The starting design is a 120-residue nanobody that sits across a patch of helices and loops on its target, ABC transporter family protein 91. Every structure and binding outcome here comes from computation, and none has been measured.

Target sequence: MLQVKQLQGGYGASKVLFGVDLDIATRQVVSLIGRNGMGKTTTVKTIMGMLATQGGSILLDGQPIEGHAPHRIAQLGIGLVPEGRRVFGSLSVEENLIATARNTRAGWHVGRVFDLFPRLKERRAQSARTLSGGEQQMLAVGRALLINPRLLILDEATEGLAPLIRQEIWNCLRRLKEEGQTILVIDKNLKEMATLVDRHHVLEKGRVVWQGSPAELAAQPELAQRYLGV

Starting nanobody: QLQLVESGGGLVQPGGSLRLSCAASGFIFSNDVMAWVRQPHGKGLEYIAIINLDGDLAHYSDSVKGRFTISRDNAKNTLYLQMNSLKPEDTAMYYCARLSVDFWSKTAYKGQGTQVTVSS

Structure prediction before any mutation:
Amino acid sequence: MLQVKQLQGGYGASKVLFGVDLDIATRQVVSLIGRNGMGKTTTVKTIMGMLATQGGSILLDGQPIEGHAPHRIAQLGIGLVPEGRRVFGSLSVEENLIATARNTRAGWHVGRVFDLFPRLKERRAQSARTLSGGEQQMLAVGRALLINPRLLILDEATEGLAPLIRQEIWNCLRRLKEEGQTILVIDKNLKEMATLVDRHHVLEKGRVVWQGSPAELAAQPELAQRYLGV
Amino acid sequence: QLQLVESGGGLVQPGGSLRLSCAASGFIFSNDVMAWVRQPHGKGLEYIAIINLDGDLAHYSDSVKGRFTISRDNAKNTLYLQMNSLKPEDTAMYYCARLSVDFWSKTAYKGQGTQVTVSS
Repeated sequence: MLQVKQLQGGYGASKVLFGVDLDIATRQVVSLIGRNGMGKTTTVKTIMGMLATQGGSILLDGQPIEGHAPHRIAQLGIGLVPEGRRVFGSLSVEENLIATARNTRAGWHVGRVFDLFPRLKERRAQSARTLSGGEQQMLAVGRALLINPRLLILDEATEGLAPLIRQEIWNCLRRLKEEGQTILVIDKNLKEMATLVDRHHVLEKGRVVWQGSPAELAAQPELAQRYLGV
Repeated sequence: QLQLVESGGGLVQPGGSLRLSCAASGFIFSNDVMAWVRQPHGKGLEYIAIINLDGDLAHYSDSVKGRFTISRDNAKNTLYLQMNSLKPEDTAMYYCARLSVDFWSKTAYKGQGTQVTVSS
């Protein structure tokens, strides 16, 4: 599905990624984990075309995608739930969902999103600006699903949310995995990821320094202490 | 350079019809969500119709539902609004709006507008 090879990138002269390797197979759930400031969000932004690559390659099913604009990357079937509950605040809940929806009989559609998040259905005519932070994040998840993505990327989607809302999002991801959705998760909740993720990638100072299953990570607690601070 | 140019406004009697057009340039039209936004004099902006990238899904505000139809022609880079059964309360400046699907930027862009006046 996605192959990131020796990816380099950063912010102008400030290099952040020093050769990131990341592979995601179709129907696989993969994590990118690490301490804050180690390049997790920079990796996502570079994959999504928000930052130019400074080297390496990004392949989607064997086709290079580096250099595409962000809307082109989304059209290729990469959906993103960004950090920070990013919604179209001037649009209603329903308008936010329709804006990115694709007309498909077998996939995600607005009705299915409302079944997943009944709270959003109750507020469908309400301006997204007036939603709580948790409701805005549910809306962002629903909107990302409505492009019917081949690959869904979640960049710390539960950060700063109430425990019940976090659990709803984790339950949603488990349901998506059961349906065969390919997922990249950037998060720090190792307990929730242990039952979801097939393979961890540990990022340290712009490089993947370890990868393996959740069981392999649990068997080596020194890795979590050294690279994740736990 | 990004441009949105609205046309087709004018003075019309209640119950009449108008068709608004929006010519788009300076971006890949088929890659962006399009909308019609109106602003009655002295009031805020109202999103009245929104259409997805493919042009096969639309949403309308309750104030215009059943009377207005949004459409797009991606081959001609043009957005349309067919307005039927016009009422005096539809009097407003009408803007074509482009909504970026780049969630980090959330850039909305609107044109100069075209005036629609419904009065006898």

Residues are numbered sequentially along each chain, without an antibody numbering scheme. The binder's V33, Y47, I50, H59 and L99 cover the target stretch from S90 to A99, while its N52 and L57 meet the loop that follows. Binder F103 rests against target P82, F88 and R143, and binder W104 against a group that includes target M50, L80 and R86. Binder N31 reaches target H71.

## Mutant 1: N52→I

Taken on its own, N52→I is predicted to disfavor binding strongly. In the starting design, our first incumbent, N52 hydrogen-bonds to the backbone of target A101. An isoleucine side chain cannot make that bond, which may be why the mutant has no reliable modelled placement.

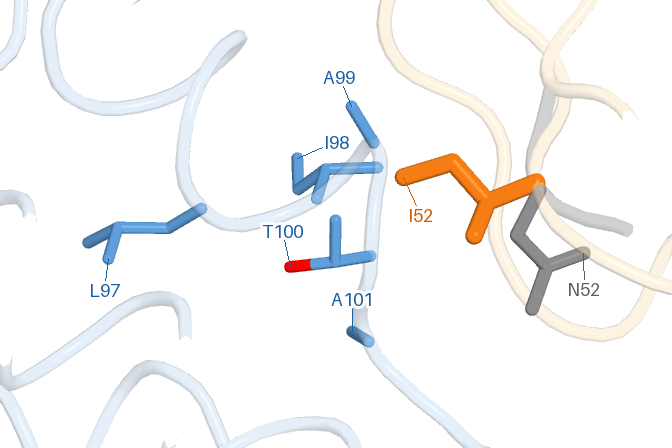
N52→I laid onto the earlier design's pose near target L97 to A101, with the old side chain gray, the new one orange and target residues blue. Throughout, dashed lines are the polar contacts of just the one model drawn; the discussion ignores those that don't recur across predictions.

## Mutant 2: D56→F

Under D56→F, the interface is expected to become much weaker. The aspartate only grazes target N103, and the mutant cannot be placed with confidence, so the contacts do not explain the size of the loss.

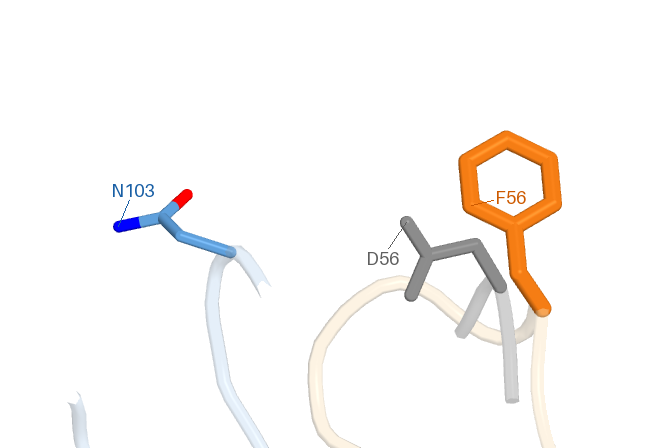
D56→F beside target N103.

## Mutant 3: I50→F

If I50→F is introduced, the computed verdict is severe impairment. I50 fits against target L91, E95 and A99. No convincing arrangement emerges with phenylalanine, whose rigid ring is plausibly too large for that space.

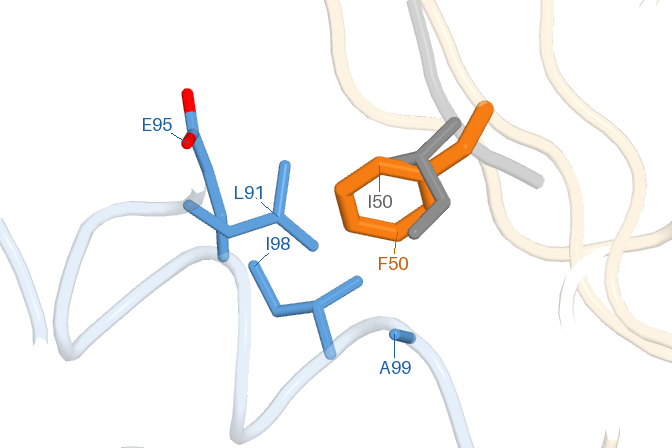
I50→F among target L91, E95, I98 and A99.

## Mutant 4: A58→K

When introduced into this binder, A58→K greatly impairs predicted binding. The alanine just brushes target I98. A long, charged lysine may be hard to accommodate here, but the mutant's placement is too uncertain to show a cause.

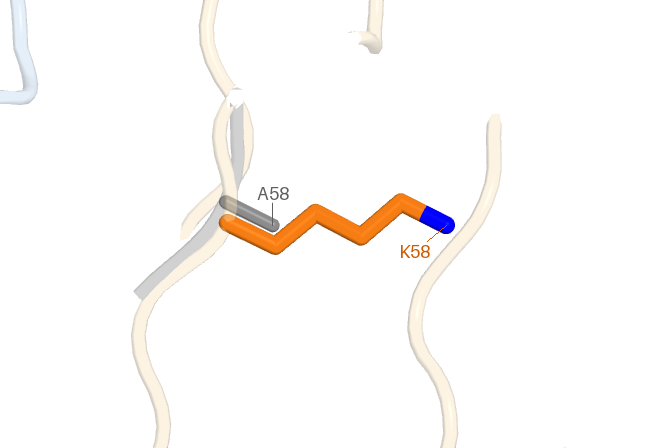
A58→K, with no target residue close enough to draw.

## Mutant 5: K106→S

By itself, K106→S appears binding-neutral in the model. The lysine lies against target R86 and V87, whereas serine meets target F88. One contact may compensate for the others, and the incumbent keeps its lysine.

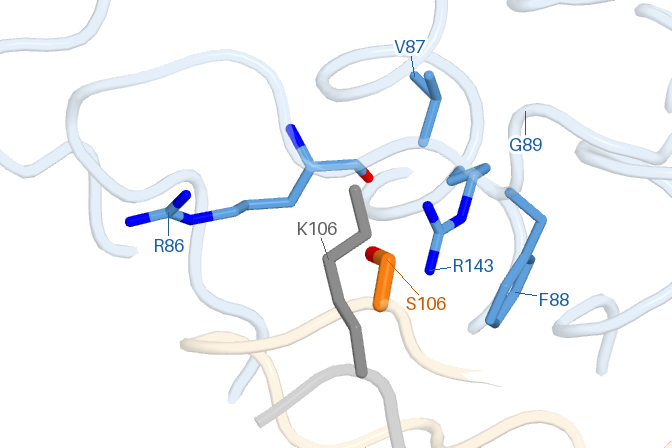
K106→S near target R86 to G89 and R143.

## Mutant 6: L57→S

With L57→S, the modelled interface becomes far weaker. Leucine leans on A101 and N103 in the target's loop, while the mutant finds no dependable position. Small, polar serine may offer too little surface to support either that contact or the binder's own local shape.

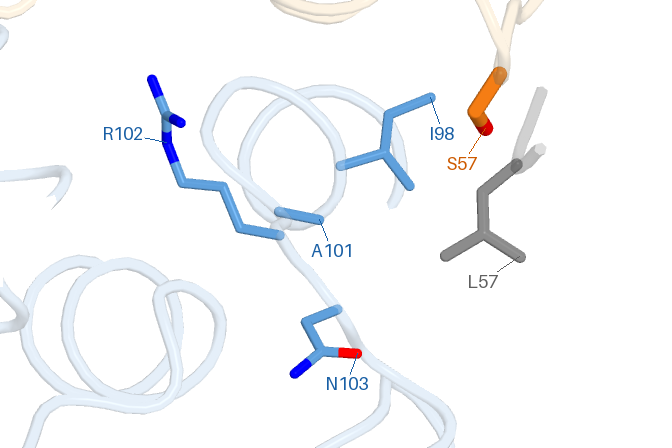
L57→S near target I98, A101, R102 and N103.

## Mutant 7: S100→Y

If S100→Y is made, the prediction is impaired binding. Serine sits at the fringe of target F88. Tyrosine might seem a natural partner for that ring, but no trustworthy complex results, perhaps for lack of room.

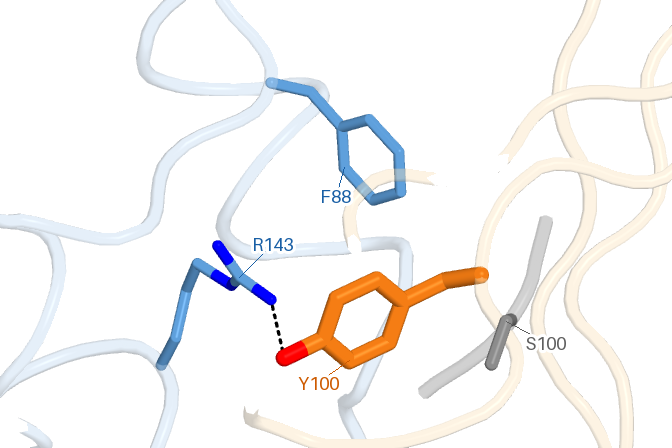
S100→Y near target F88 and R143.

## Mutant 8: N31→T

In this binder, N31→T has essentially no effect on predicted binding. Threonine gives up the hydrogen bond to target H71 but stays against its ring, suggesting that this bond adds little. The starting design remains the incumbent.

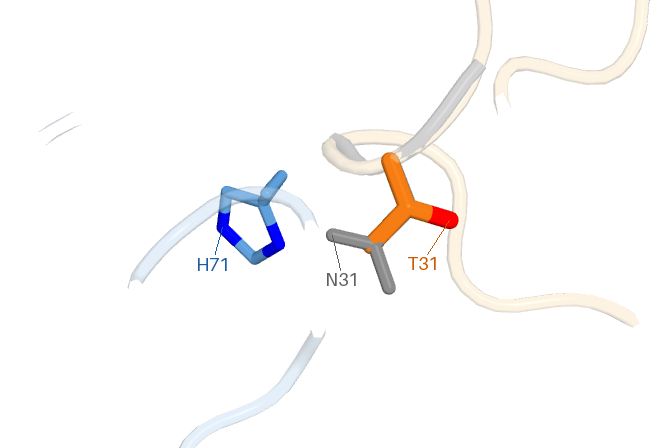
N31→T beside target H71, with the old binder laid onto the new pose.

## Mutant 9: A108→E

On its own, A108→E is predicted to favor binding. Alanine has no consistent target contact, but the longer glutamate reaches target S90 and accepts a hydrogen bond. That gain seems to outweigh the loss of binder L57's contacts with target A101 and N103. This mutant becomes the incumbent.

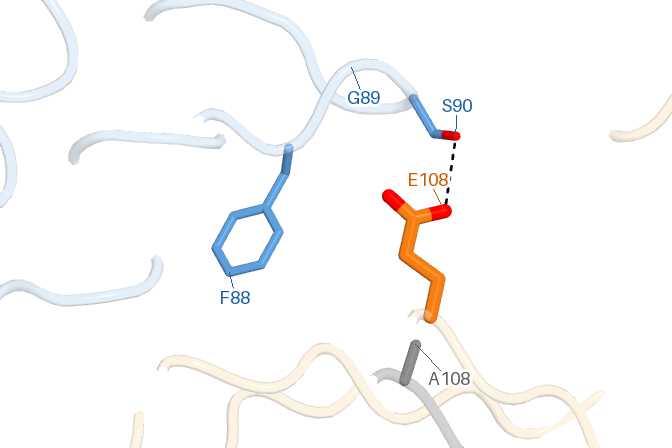
A108→E beside target F88, G89 and S90.

## Mutant 10: I28→E

Under I28→E, the computed interface is neither stronger nor weaker. Both side chains rest on target H71 despite their different chemistry, so this contact seems undemanding. The change is not kept.

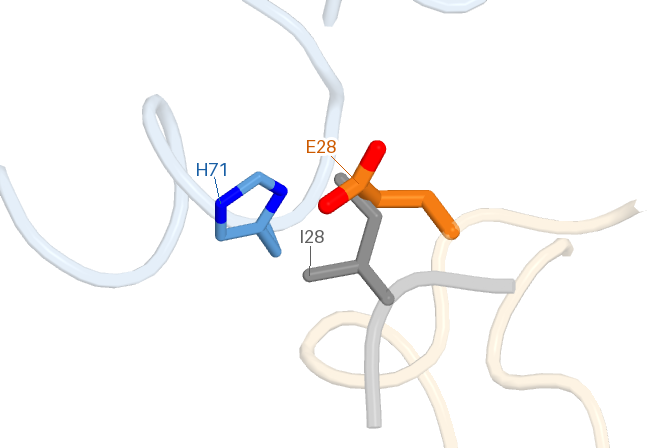
I28→E beside target H71.

## Mutant 11: I50→T

If I50→T is introduced, the expected result is impairment. Threonine still touches target L91 but loses E95 and A99, and a new hydrogen bond from binder N31 to the backbone of target H71 does not compensate. Together with the phenylalanine result, this suggests a site that suits a medium-sized hydrophobic side chain.

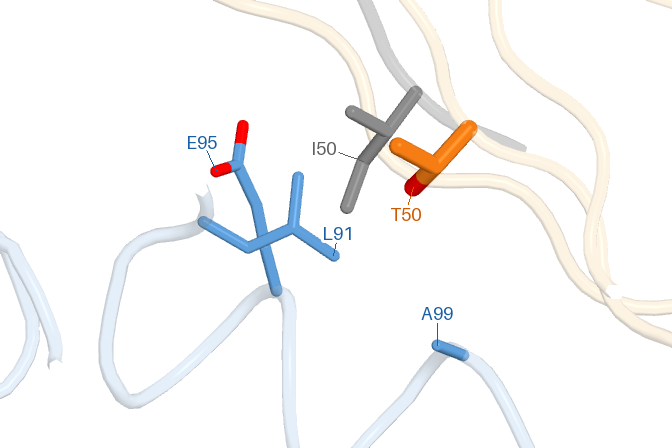
I50→T among target L91, E95 and A99.

## Mutant 12: I28→Y

Placed in the incumbent, I28→Y leaves predicted binding about the same. Tyrosine spans target A69 as well as H71, but the wider contact brings no clear benefit, and isoleucine stays.

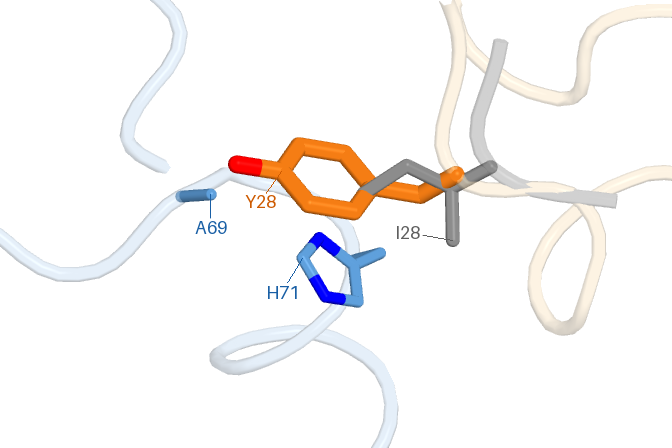
I28→Y beside target A69 and H71.

## Mutant 13: V33→P

Taken alone, V33→P appears to favor binding in the model. Proline sits on target A99 just as valine does, while binder T107 gains contact with target F88. The proline ring restricts the backbone and may hold this part of the binder in a helpful shape. It joins E108 in the new incumbent.

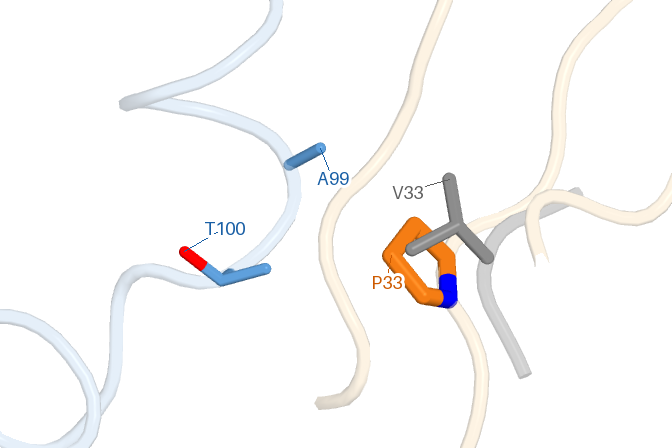
V33→P beside target A99 and T100.

## Mutant 14: N31→L

Under N31→L, the interface is predicted to weaken. In the current incumbent, N31 hydrogen-bonds to target Q75. Leucine touches target H71 and Q75 but cannot make that bond, and binder I28 loses contact with H71. Since threonine was tolerated earlier, a small polar residue seems to fit best.

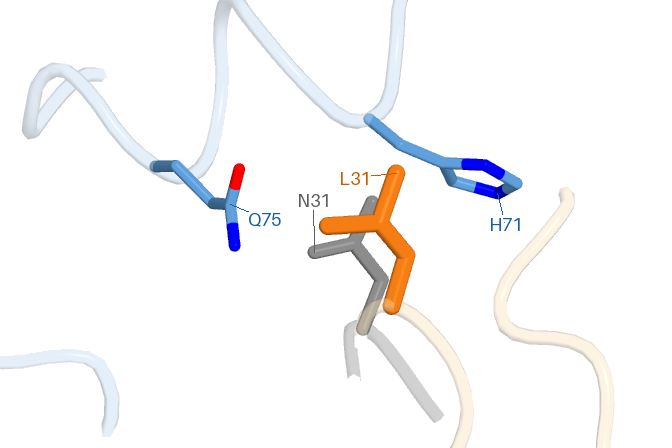
N31→L near target H71 and Q75.

## Mutant 15: N52→S

For N52→S, the computed verdict is a large impairment. Serine only skims target I98, A99 and A101, and the backbone hydrogen bond disappears. So do the salt bridge from binder D54 to target R102 and the contact of binder T107 with target F88. Isoleucine lacks the polar group and serine probably lacks the reach, whereas asparagine has both.

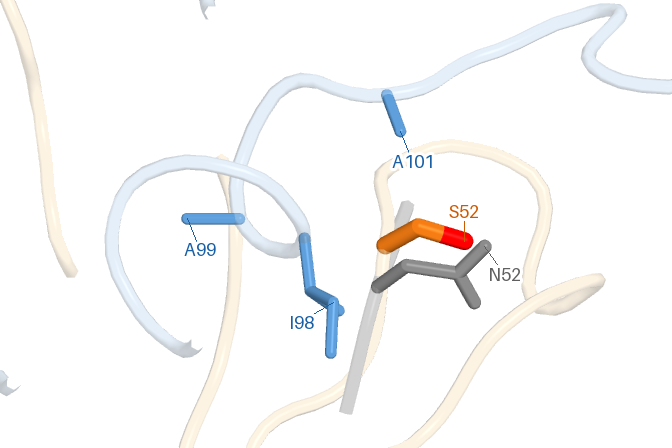
N52→S near target I98, A99 and A101.

## Mutant 16: V101→N

When introduced into this binder, V101→N greatly improves predicted binding. Its own contacts do not explain why: valine grazes target F88, T100 and R143, and asparagine grazes only T100.

Its neighbors shift, however. The backbone hydrogen bond to target R86, made by binder F103 in the incumbent, passes to binder W104. F103 gains contact with target A74 and binder K106 with target R86, while binder T107 leaves target F88. Asparagine may therefore act by reseating the binder's loop, and it is carried forward.

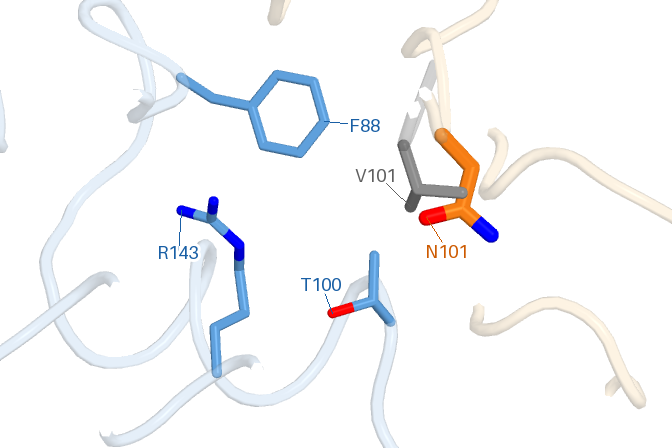
V101→N near target F88, T100 and R143.

## Mutant 17: I51→M

Taken on its own, I51→M is computed to be binding-neutral. Both hydrophobic residues make only glancing contact with target A99, and the incumbent is unchanged.

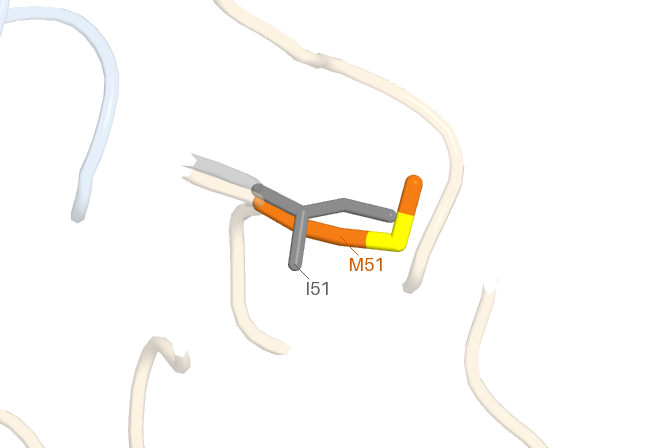
I51→M, with no target residue near enough to draw.

## What this target wants

The best design combines V33→P/V101→N/A108→E. It is predicted to bind far better than the start, with a confidently modelled interface.

Final nanobody: QLQLVESGGGLVQPGGSLRLSCAASGFIFSNDPMAWVRQPHGKGLEYIAIINLDGDLAHYSDSVKGRFTISRDNAKNTLYLQMNSLKPEDTAMYYCARLSNDFWSKTEYKGQGTQVTVSS

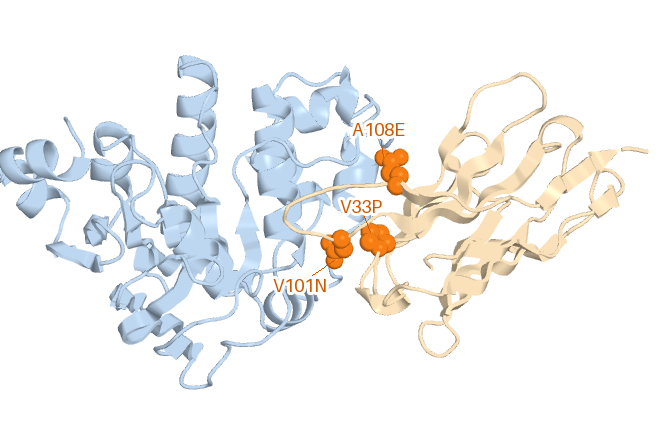
The whole final complex, with the target pale blue, the binder pale orange and the side chains changed by V33→P/V101→N/A108→E as orange spheres.

The predictions favor close packing around the target's S90 to T100 stretch, supplied by binder P33, Y47, I50, H59 and L99. Position 33 does better with proline than valine, and position 50 prefers isoleucine to a larger ring or a smaller polar group. The binder's aromatic F103 and W104 cover a hydrophobic patch around target M48 and L80, although neither was varied.

They also favor polar side chains long enough to reach their partners: binder N52 for the backbone of target A101, binder E108 for target S90, and binder N31 for target Q75. Asparagine at binder position 101 seems to help indirectly, through loop shape.

The predictions argue against replacing binder N52, shrinking L57 to serine, putting leucine at 31, or adding the bulky residues tried at 56, 58 and 100, even though those three sites start with little target contact. Binder positions 28, 51 and 106 tolerate the changes tried, with no expected gain.